The target is a bacterial metal-sulfur cluster assembly factor. Its site is a patch of helices and loops, approached here by an antibody Fv.

Target sequence: MDERVLDALREVIDPETGLDIVSMGLVYGAEVDGDGVRVRLTMTSAACPMGDEIVEEAEAVLARVFHDRARVDVELVWDPPWTPERMTDEARAFFGWEGE

Starting heavy and light chains: VH: EVKLLESGGGLVQPGGSQKLSCAASGFTFSIYMMSWVRQAPGKGLEWIGEIISIEGKINYTPSLKDKFIISRDNAKNTLYLQMSKVRSEDTALYYCARSSGYGLSYWGQGTTLTVSS VL: DIVMTQAAFSNPVTLGTSASISCRSSKSVNLDSPLVPFYWYLQKPGQSPQLLIYQITKLASGVPDRFSSSGSGTDFTLRISRVEAEDVGVYYCAQRDKGVTTFGGGTKLEIK

Computed backbone of the complex, before any changes:
Amino acid sequence: MDERVLDALREVIDPETGLDIVSMGLVYGAEVDGDGVRVRLTMTSAACPMGDEIVEEAEAVLARVFHDRARVDVELVWDPPWTPERMTDEARAFFGWEGE
Amino acid sequence: EVKLLESGGGLVQPGGSQKLSCAASGFTFSIYMMSWVRQAPGKGLEWIGEIISIEGKINYTPSLKDKFIISRDNAKNTLYLQMSKVRSEDTALYYCARSSGYGLSYWGQGTTLTVSS
Amino acid sequence: DIVMTQAAFSNPVTLGTSASISCRSSKSVNLDSPLVPFYWYLQKPGQSPQLLIYQITKLASGVPDRFSSSGSGTDFTLRISRVEAEDVGVYYCAQRDKGVTTFGGGTKLEIK
């Protein structure tokens, strides 16, 4: 995944957990592709009501950081289903999974 | 509006058991982390533990792990604290709180447990 | 286990002047965490606690900007500029580590 896109996405917070979406492992794809930026996001559960708001926030952050690109595409995806193993080590430690 | 209301306190004899409840409203209860905190008379705050929305993981203050059981009923929007073998030092005001990475942002008013013979 | 150490009382302050409250942790706060898990809480007389500060320096919603906080490693300071009567209460620091939150013993703010 593109590091500049990931760094920008760290500004996007999952409001239910208070952690950024990169640390939560919610970013499934992050690419700079010719004249566009393409991001695929998921949520911890399909029952989460905040999906559209997180997509909108991600679009706003990327449009600001990549103002020189023609397109910013952020898509909400559900396959494969998210699991806690997708979180960073630091995020798992925050929840108390560290020490396995 | 986020509201948390604790109940189930009162007088309990030493060695007894008690179950406290926290009724939640104004938010999607099932997706939030929930904590219990107690405060003995004239003392500071003591974090008991929390239940996390992800996989129902439960964390406890290590020294309290064997005394308390935290559970939740998402259909009833209710958080529970079960305690056993209560002692005089368990006399306290018990708060529930909604928690996240931002901390314990919403607190109830607490319910008082009094342990006496 | 983590120990969060606070003096039981602040130095008394005159209304409208500044106050400082110190906190020391037995374990350094992990600054590489996606969240810096250090917090300040206020409990006003007869009330439930309320969150003041998260991530060492960030104000919680509705907290006036005369509150500020700094620190790193094991030493942290909450500052209140222009202390008001409504600021009276007990201030608790807290750290989250490996899923466990630990509160300090609390510091009572006194006004002359």

Nothing here is measured: all structures and effects on binding come from a prediction model. Numbering is sequential along each chain. Antibody residues are marked heavy or light, and unmarked residues are the target's. Each round modifies the current lead, initially the starting design.

Q: What does heavy Met33Val/light Pro34Trp do?

A: Predicted affinity falls sharply. In CDR-H1, the shorter valine hardly reaches Phe95, where methionine packs. The tryptophan in CDR-L1 meets Arg10, but light Gly99 loses its backbone hydrogen bond with Ala93.

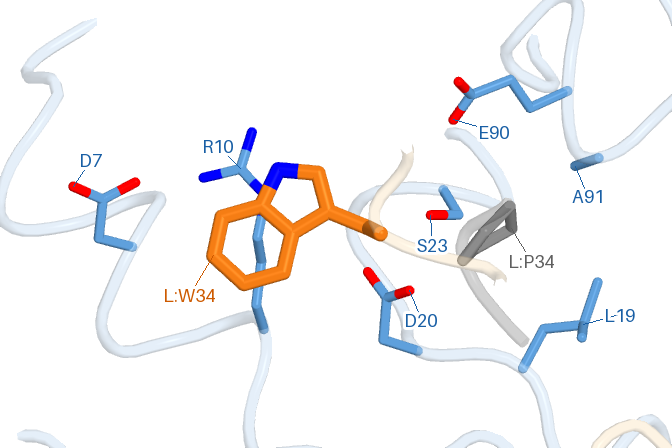
Light Pro34Trp near Arg10, Asp20 and Ser23, with the old side chain gray, the new one orange and target residues blue. The close-ups each come from a single predicted structure, whose polar contacts are dashed; the text goes by what most predictions agree on, which may be fewer bonds.

Q: How does heavy Tyr32Asn/heavy Ile52Leu/light Gly99Arg fare?

A: It is far less likely to bind, by the model. The original residues contact Glu16, Phe95 and Ala93, respectively. The variant cannot be placed reliably, leaving the cause unclear.

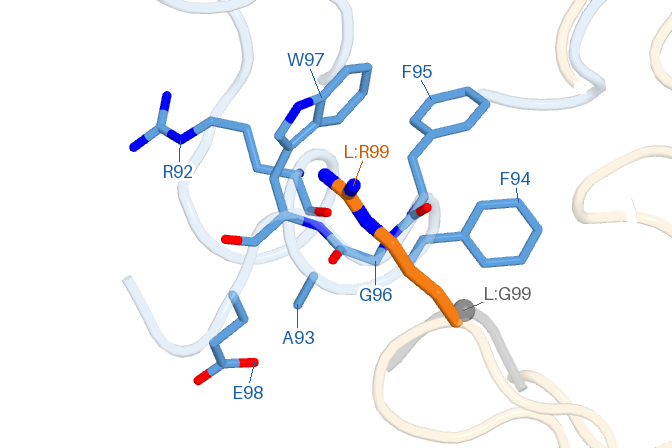
Light Gly99Arg, overlaid on the earlier pose, near Ala93 and Phe94.

Q: What about heavy Ile31Tyr/light Pro34Arg/light Tyr39Ser/light Gly99Ser?

A: Predicted affinity decreases. The heavy-chain tyrosine trades packing on Glu16 for a hydrogen bond to the Ala47 backbone, and the arginine approaches the like-charged Arg10. Light Ser39 leaves the target, while light Ser99 lacks glycine's bond with Ala93.

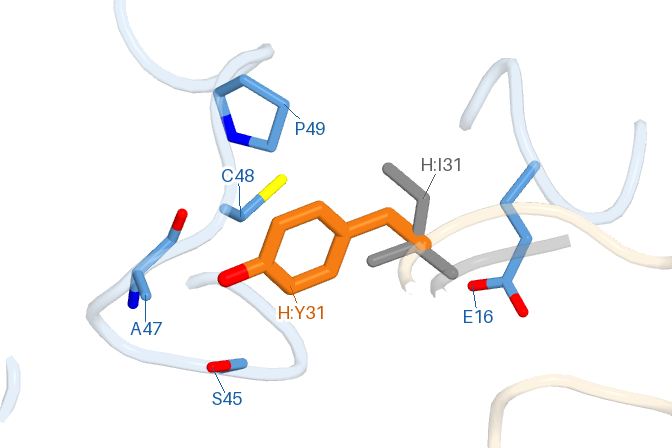
Heavy Ile31Tyr beside Ala47, Cys48 and Pro49.

Q: What follows from heavy Gly101Ala/light Pro34Arg?

A: Predicted affinity rises, making this the current lead. The CDR-H3 alanine keeps glycine's backbone hydrogen bond with Thr17 and adds packing on Gly18, Leu19 and Phe94, so its methyl plausibly fills a small hydrophobic gap. The gain comes despite light Arg34 lying against Arg10 and light Gly99 losing its Ala93 bond.

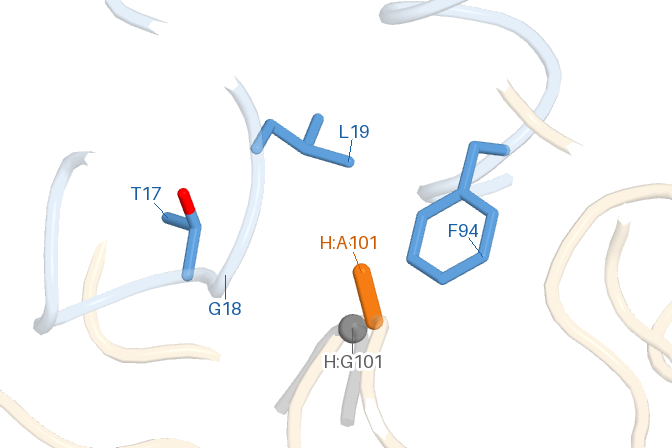
Heavy Gly101Ala among Thr17, Gly18, Leu19 and Phe94.

Q: How does CDR-L3 take light Arg96Ile/light Lys98Tyr?

A: Predicted affinity holds steady. Isoleucine still packs on Phe94 but cannot make arginine's hydrogen bond to its backbone. The tyrosine gains packing and a backbone bond with Ala93, perhaps compensating.

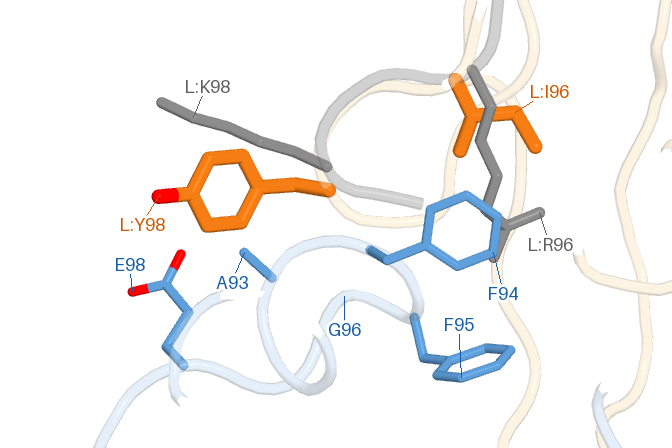
Light Arg96Ile/light Lys98Tyr near Ala93 and Phe94.

Q: And heavy Met33Tyr/heavy Tyr102Thr/light Leu35His?

A: The combination is predicted to weaken binding. Heavy Tyr33 adds a hydrogen bond to the Thr17 backbone, and heavy Thr102 stays peripheral. Histidine bonds to Asp20 and Ser23 but gives up leucine's packing on Glu90 and Ala91. Exposed hydrogen bonds may poorly repay lost nonpolar contact.

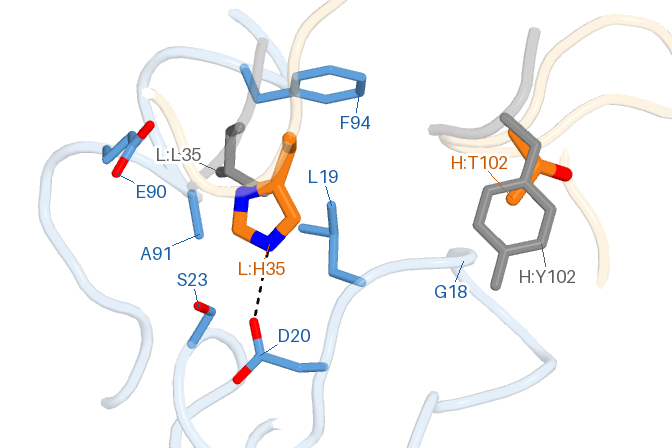
Light Leu35His/heavy Tyr102Thr near Gly18, Leu19, Asp20 and Ser23.

Q: What comes of heavy Glu55Tyr/light Asp32Arg?

A: Predicted affinity hardly moves. The CDR-H2 tyrosine rests on Pro84 as glutamate does, and the charge reversal involves no stable target contact.

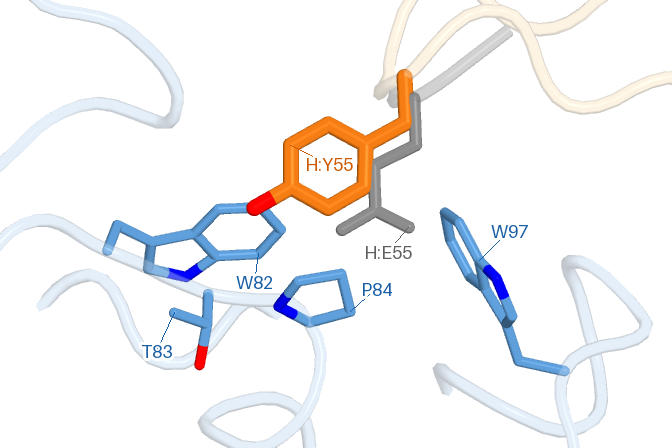
Heavy Glu55Tyr near Pro84 and Trp97.

Q: What happens with heavy Thr28Asp/heavy Glu55Leu/light Leu35Ile?

A: Predicted affinity increases, and this becomes the current lead. Heavy Leu55 reaches Trp97 as well as Pro84, and light Ile35 adds Phe94 to leucine's contacts. Light Lys98 and light Gly99 gain backbone bonds with Ala93, while the aspartate only grazes Pro49. Better coverage of the aromatic rings is a likely explanation.

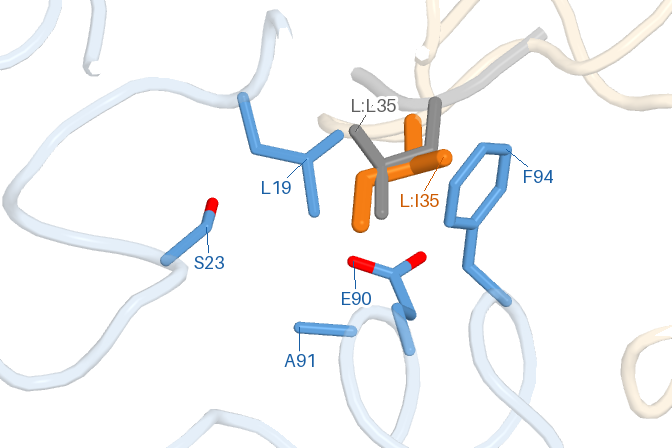
Light Leu35Ile among Leu19, Glu90, Ala91 and Phe94.

Q: Where does heavy Ile54Met/light Ser33His/light Ile35Ser lead?

A: Predicted affinity falls. Methionine adds Met24 and Phe95 to its contacts, and histidine packs on Glu90. Serine, however, gives up nearly all of isoleucine's packing, and light Pro37 slips off Phe94. Uncovering this hydrophobic patch probably outweighs the gains.

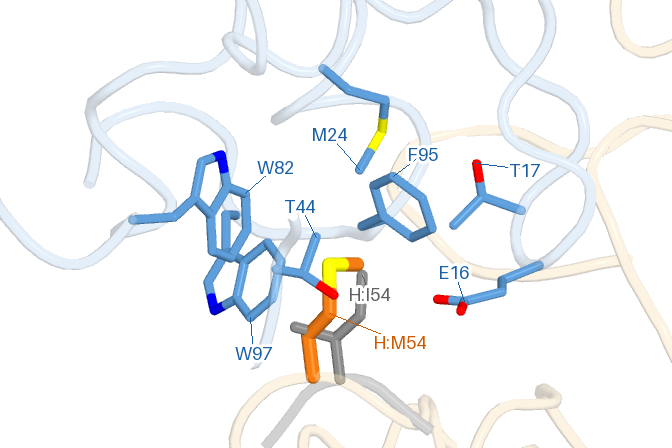
Heavy Ile54Met among Met24, Thr44, Trp82, Phe95 and Trp97.

Q: Does heavy Tyr32Phe/light Lys98Arg matter?

A: The model sees little change in affinity. Either ring merely brushes Pro15 and Glu16. Arginine loses lysine's packing on Glu98 but keeps the Ala93 bond, which uses only backbone atoms.

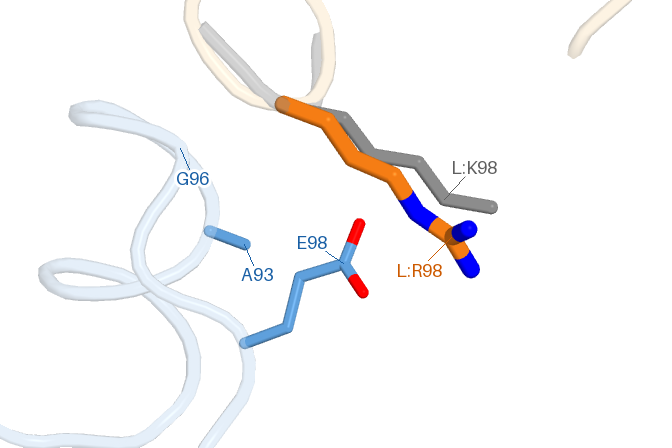
Light Lys98Arg near Ala93 and Glu98.

Q: What about heavy Asn59Leu/heavy Ser100Tyr?

A: Predicted affinity stays level. Tyrosine spreads over the loop from Pro15 to Gly18, which serine scarcely meets. Leucine forfeits asparagine's hydrogen bond to the Phe95 backbone, and heavy Ile31 and heavy Ile54 shed contacts, so the effects may cancel.

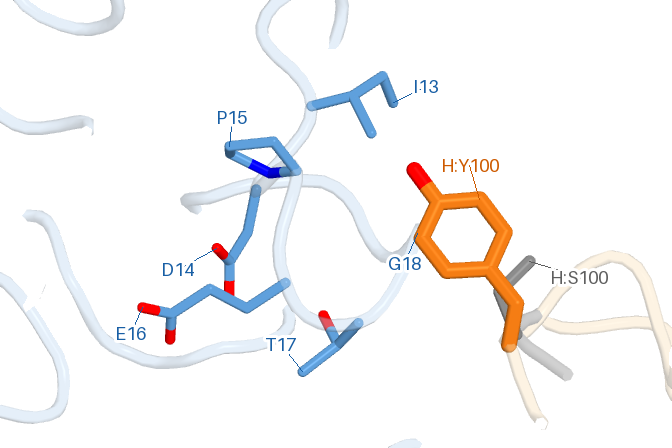
Heavy Ser100Tyr along Pro15, Glu16, Thr17 and Gly18.

Q: How does heavy Lys57Gly/light Ser33Gly/light Pro37Ser do?

A: It is about as likely to bind, by the model. Lysine's packing on Gly96 and Trp97 disappears, along with the Ala93 backbone bonds. Heavy Met33 reaches Phe94 as light Ser37 withdraws from it, but the contacts do not fully explain this tolerance.

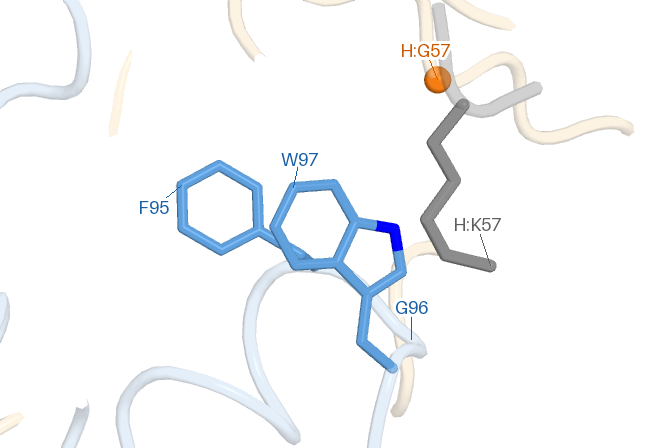
Heavy Lys57Gly near Gly96 and Trp97.

Q: And heavy Met33Ala/heavy Tyr102Met?

A: Predicted affinity is essentially unchanged. Alanine leaves Phe95, while the new methionine packs on Ile13, which tyrosine only skims. Heavy Met33 therefore seems replaceable, at least in this pairing.

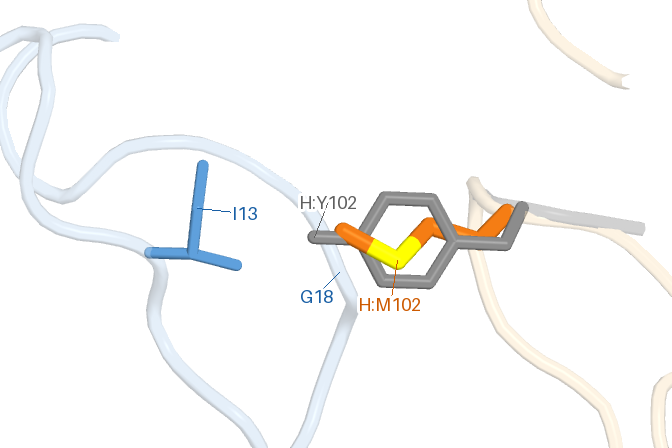
Heavy Tyr102Met near Ile13 and Gly18.

Q: What does heavy Leu55Tyr/light Ser33Gly bring?

A: No clear shift in predicted affinity results. Tyrosine keeps Pro84 but loses Trp97, so that contact cannot be essential. Glycine, like serine, sits at the fringe by Glu90.

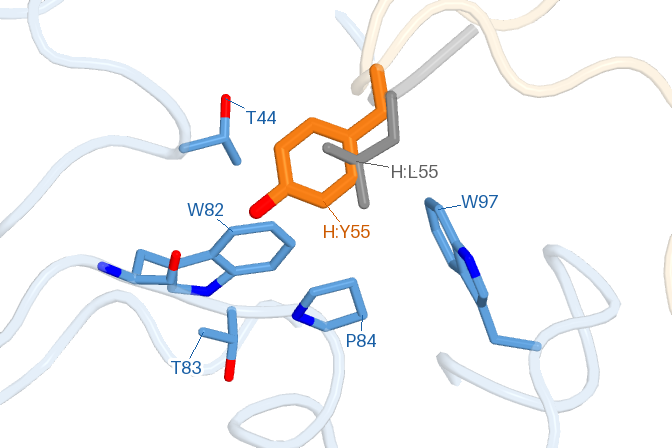
Heavy Leu55Tyr near Trp82, Pro84 and Trp97.

Q: How does heavy Lys57Leu/heavy Tyr102Arg/light Asp97Tyr/light Thr101Tyr fare?

A: It is predicted to strengthen binding and takes over as the current lead. Heavy Leu57 loses Gly96 but keeps Trp97, now with an uncharged side chain. Heavy Leu55 gains Phe95, though heavy Ile54 leaves Trp82 and Trp97. The arginine and both tyrosines make little or no contact. Hydrophobic repacking may help, but no substitution can be credited alone.

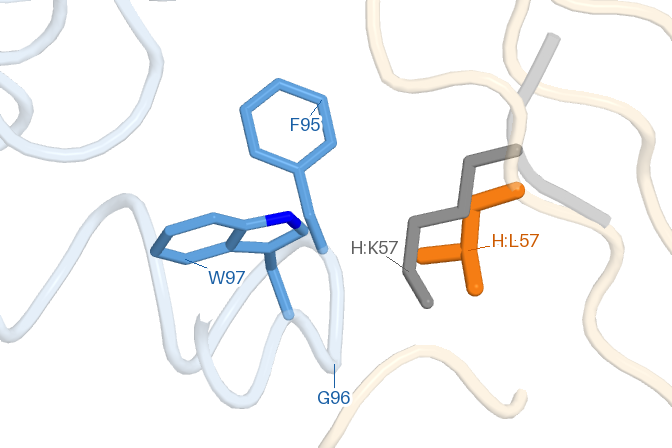
Heavy Lys57Leu beside Phe95, Gly96 and Trp97.

Q: What happens with heavy Leu55Tyr/light Pro37Phe?

A: Predicted affinity decreases steeply. Tyrosine loses leucine's contacts with Met87 and Phe95. Phenylalanine keeps proline's Phe94 contact and adds Leu19, while light Ile35 loses Ala91 and Phe94. Since heavy Tyr55 is tolerated in earlier backgrounds, crowding in CDR-L1 is a reasonable suspect.

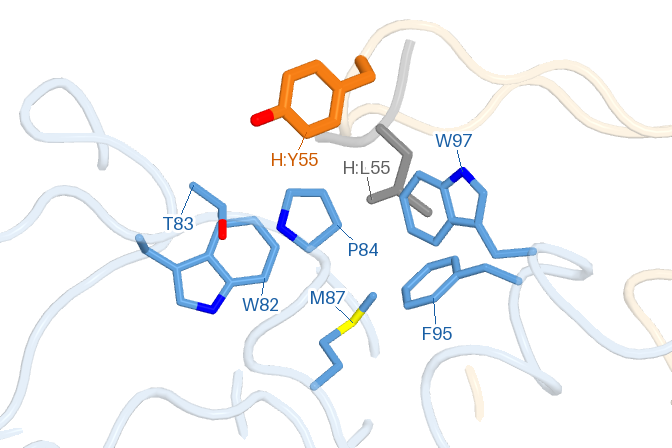
Heavy Leu55Tyr near Pro84, Met87, Phe95 and Trp97.

Q: What about heavy Asp28Glu/light Arg96Glu?

A: This pair is less likely to bind, by the model. Heavy Glu28 now packs on Pro49, but light Glu96 loses the hydrogen bond to the Phe94 backbone. Isoleucine loses it too without a net penalty, so negative charge near a backbone carbonyl may be the problem.

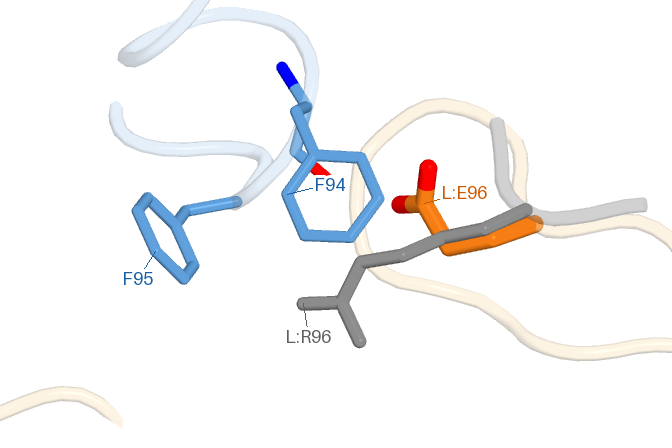
Light Arg96Glu beside Phe94 and Phe95.

Q: What follows from heavy Met33Pro/heavy Ile54Leu/heavy Leu57Lys/light Ser33Thr?

A: Predicted affinity falls a long way. Heavy Leu54 adds Trp82, Phe95 and Trp97, lysine regains Gly96, and threonine stays marginal. However, heavy Pro33 and heavy Leu55 both lose Phe95, and heavy Tyr32 leaves Glu16. Because alanine is tolerated in place of heavy Met33, proline may be distorting the backbone.

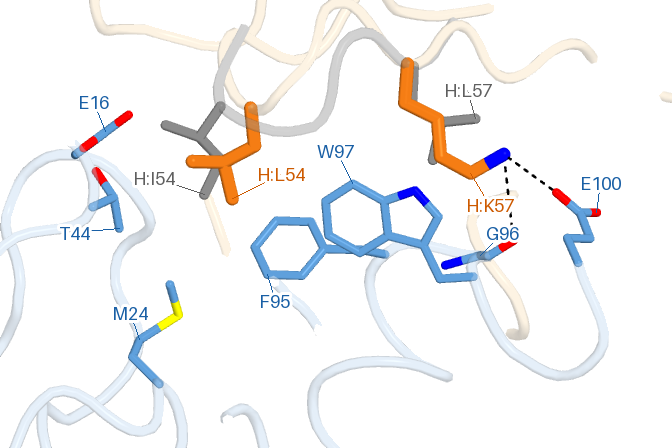
Heavy Ile54Leu/heavy Leu57Lys near Thr44, Phe95, Gly96 and Trp97.

The best design overall comes from round 15 and carries forward rounds 4 and 8. Its modelled interface is confident, and its predicted affinity is far above that of the start.

Final sequences: VH: EVKLLESGGGLVQPGGSQKLSCAASGFDFSIYMMSWVRQAPGKGLEWIGEIISILGLINYTPSLKDKFIISRDNAKNTLYLQMSKVRSEDTALYYCARSSARGLSYWGQGTTLTVSS VL: DIVMTQAAFSNPVTLGTSASISCRSSKSVNLDSRIVPFYWYLQKPGQSPQLLIYQITKLASGVPDRFSSSGSGTDFTLRISRVEAEDVGVYYCAQRYKGVYTFGGGTKLEIK

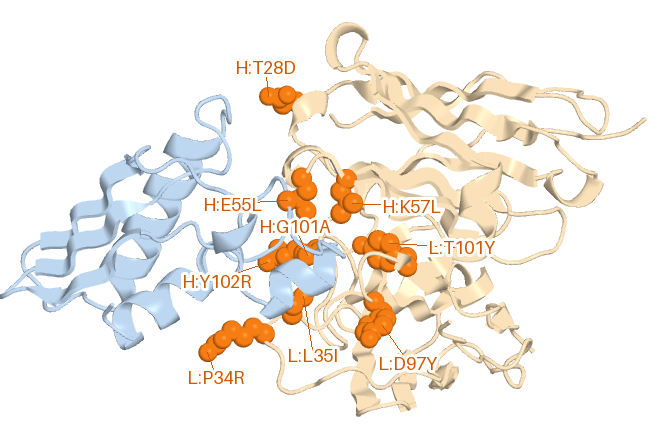
The final complex, with the target pale blue, the binder pale orange and side chains differing from the start as orange spheres.

The predictions favor nonpolar cover for the target's Leu19, Phe94, Phe95 and Trp97. Small heavy Ala101, aliphatic light Ile35 and compact light Pro37 gather around Phe94. Heavy Met33, Ile52 and Leu55 meet Phe95, and the leucines at heavy 55 and 57 cover Trp97. Hydrogen bonds go to the target's backbone: heavy Ala101 to Thr17, heavy Asn59 to Phe95, light Arg96 and light Gly99 to Phe94, and light Lys98 to Ala93.

The model appears to disfavor polar residues at light 35, a bulky ring at light 37, an acid at light 96, proline at heavy 33 and replacement of light Gly99. Each warning is an inference from combined substitutions, and several of those variants gain contacts while losing predicted affinity.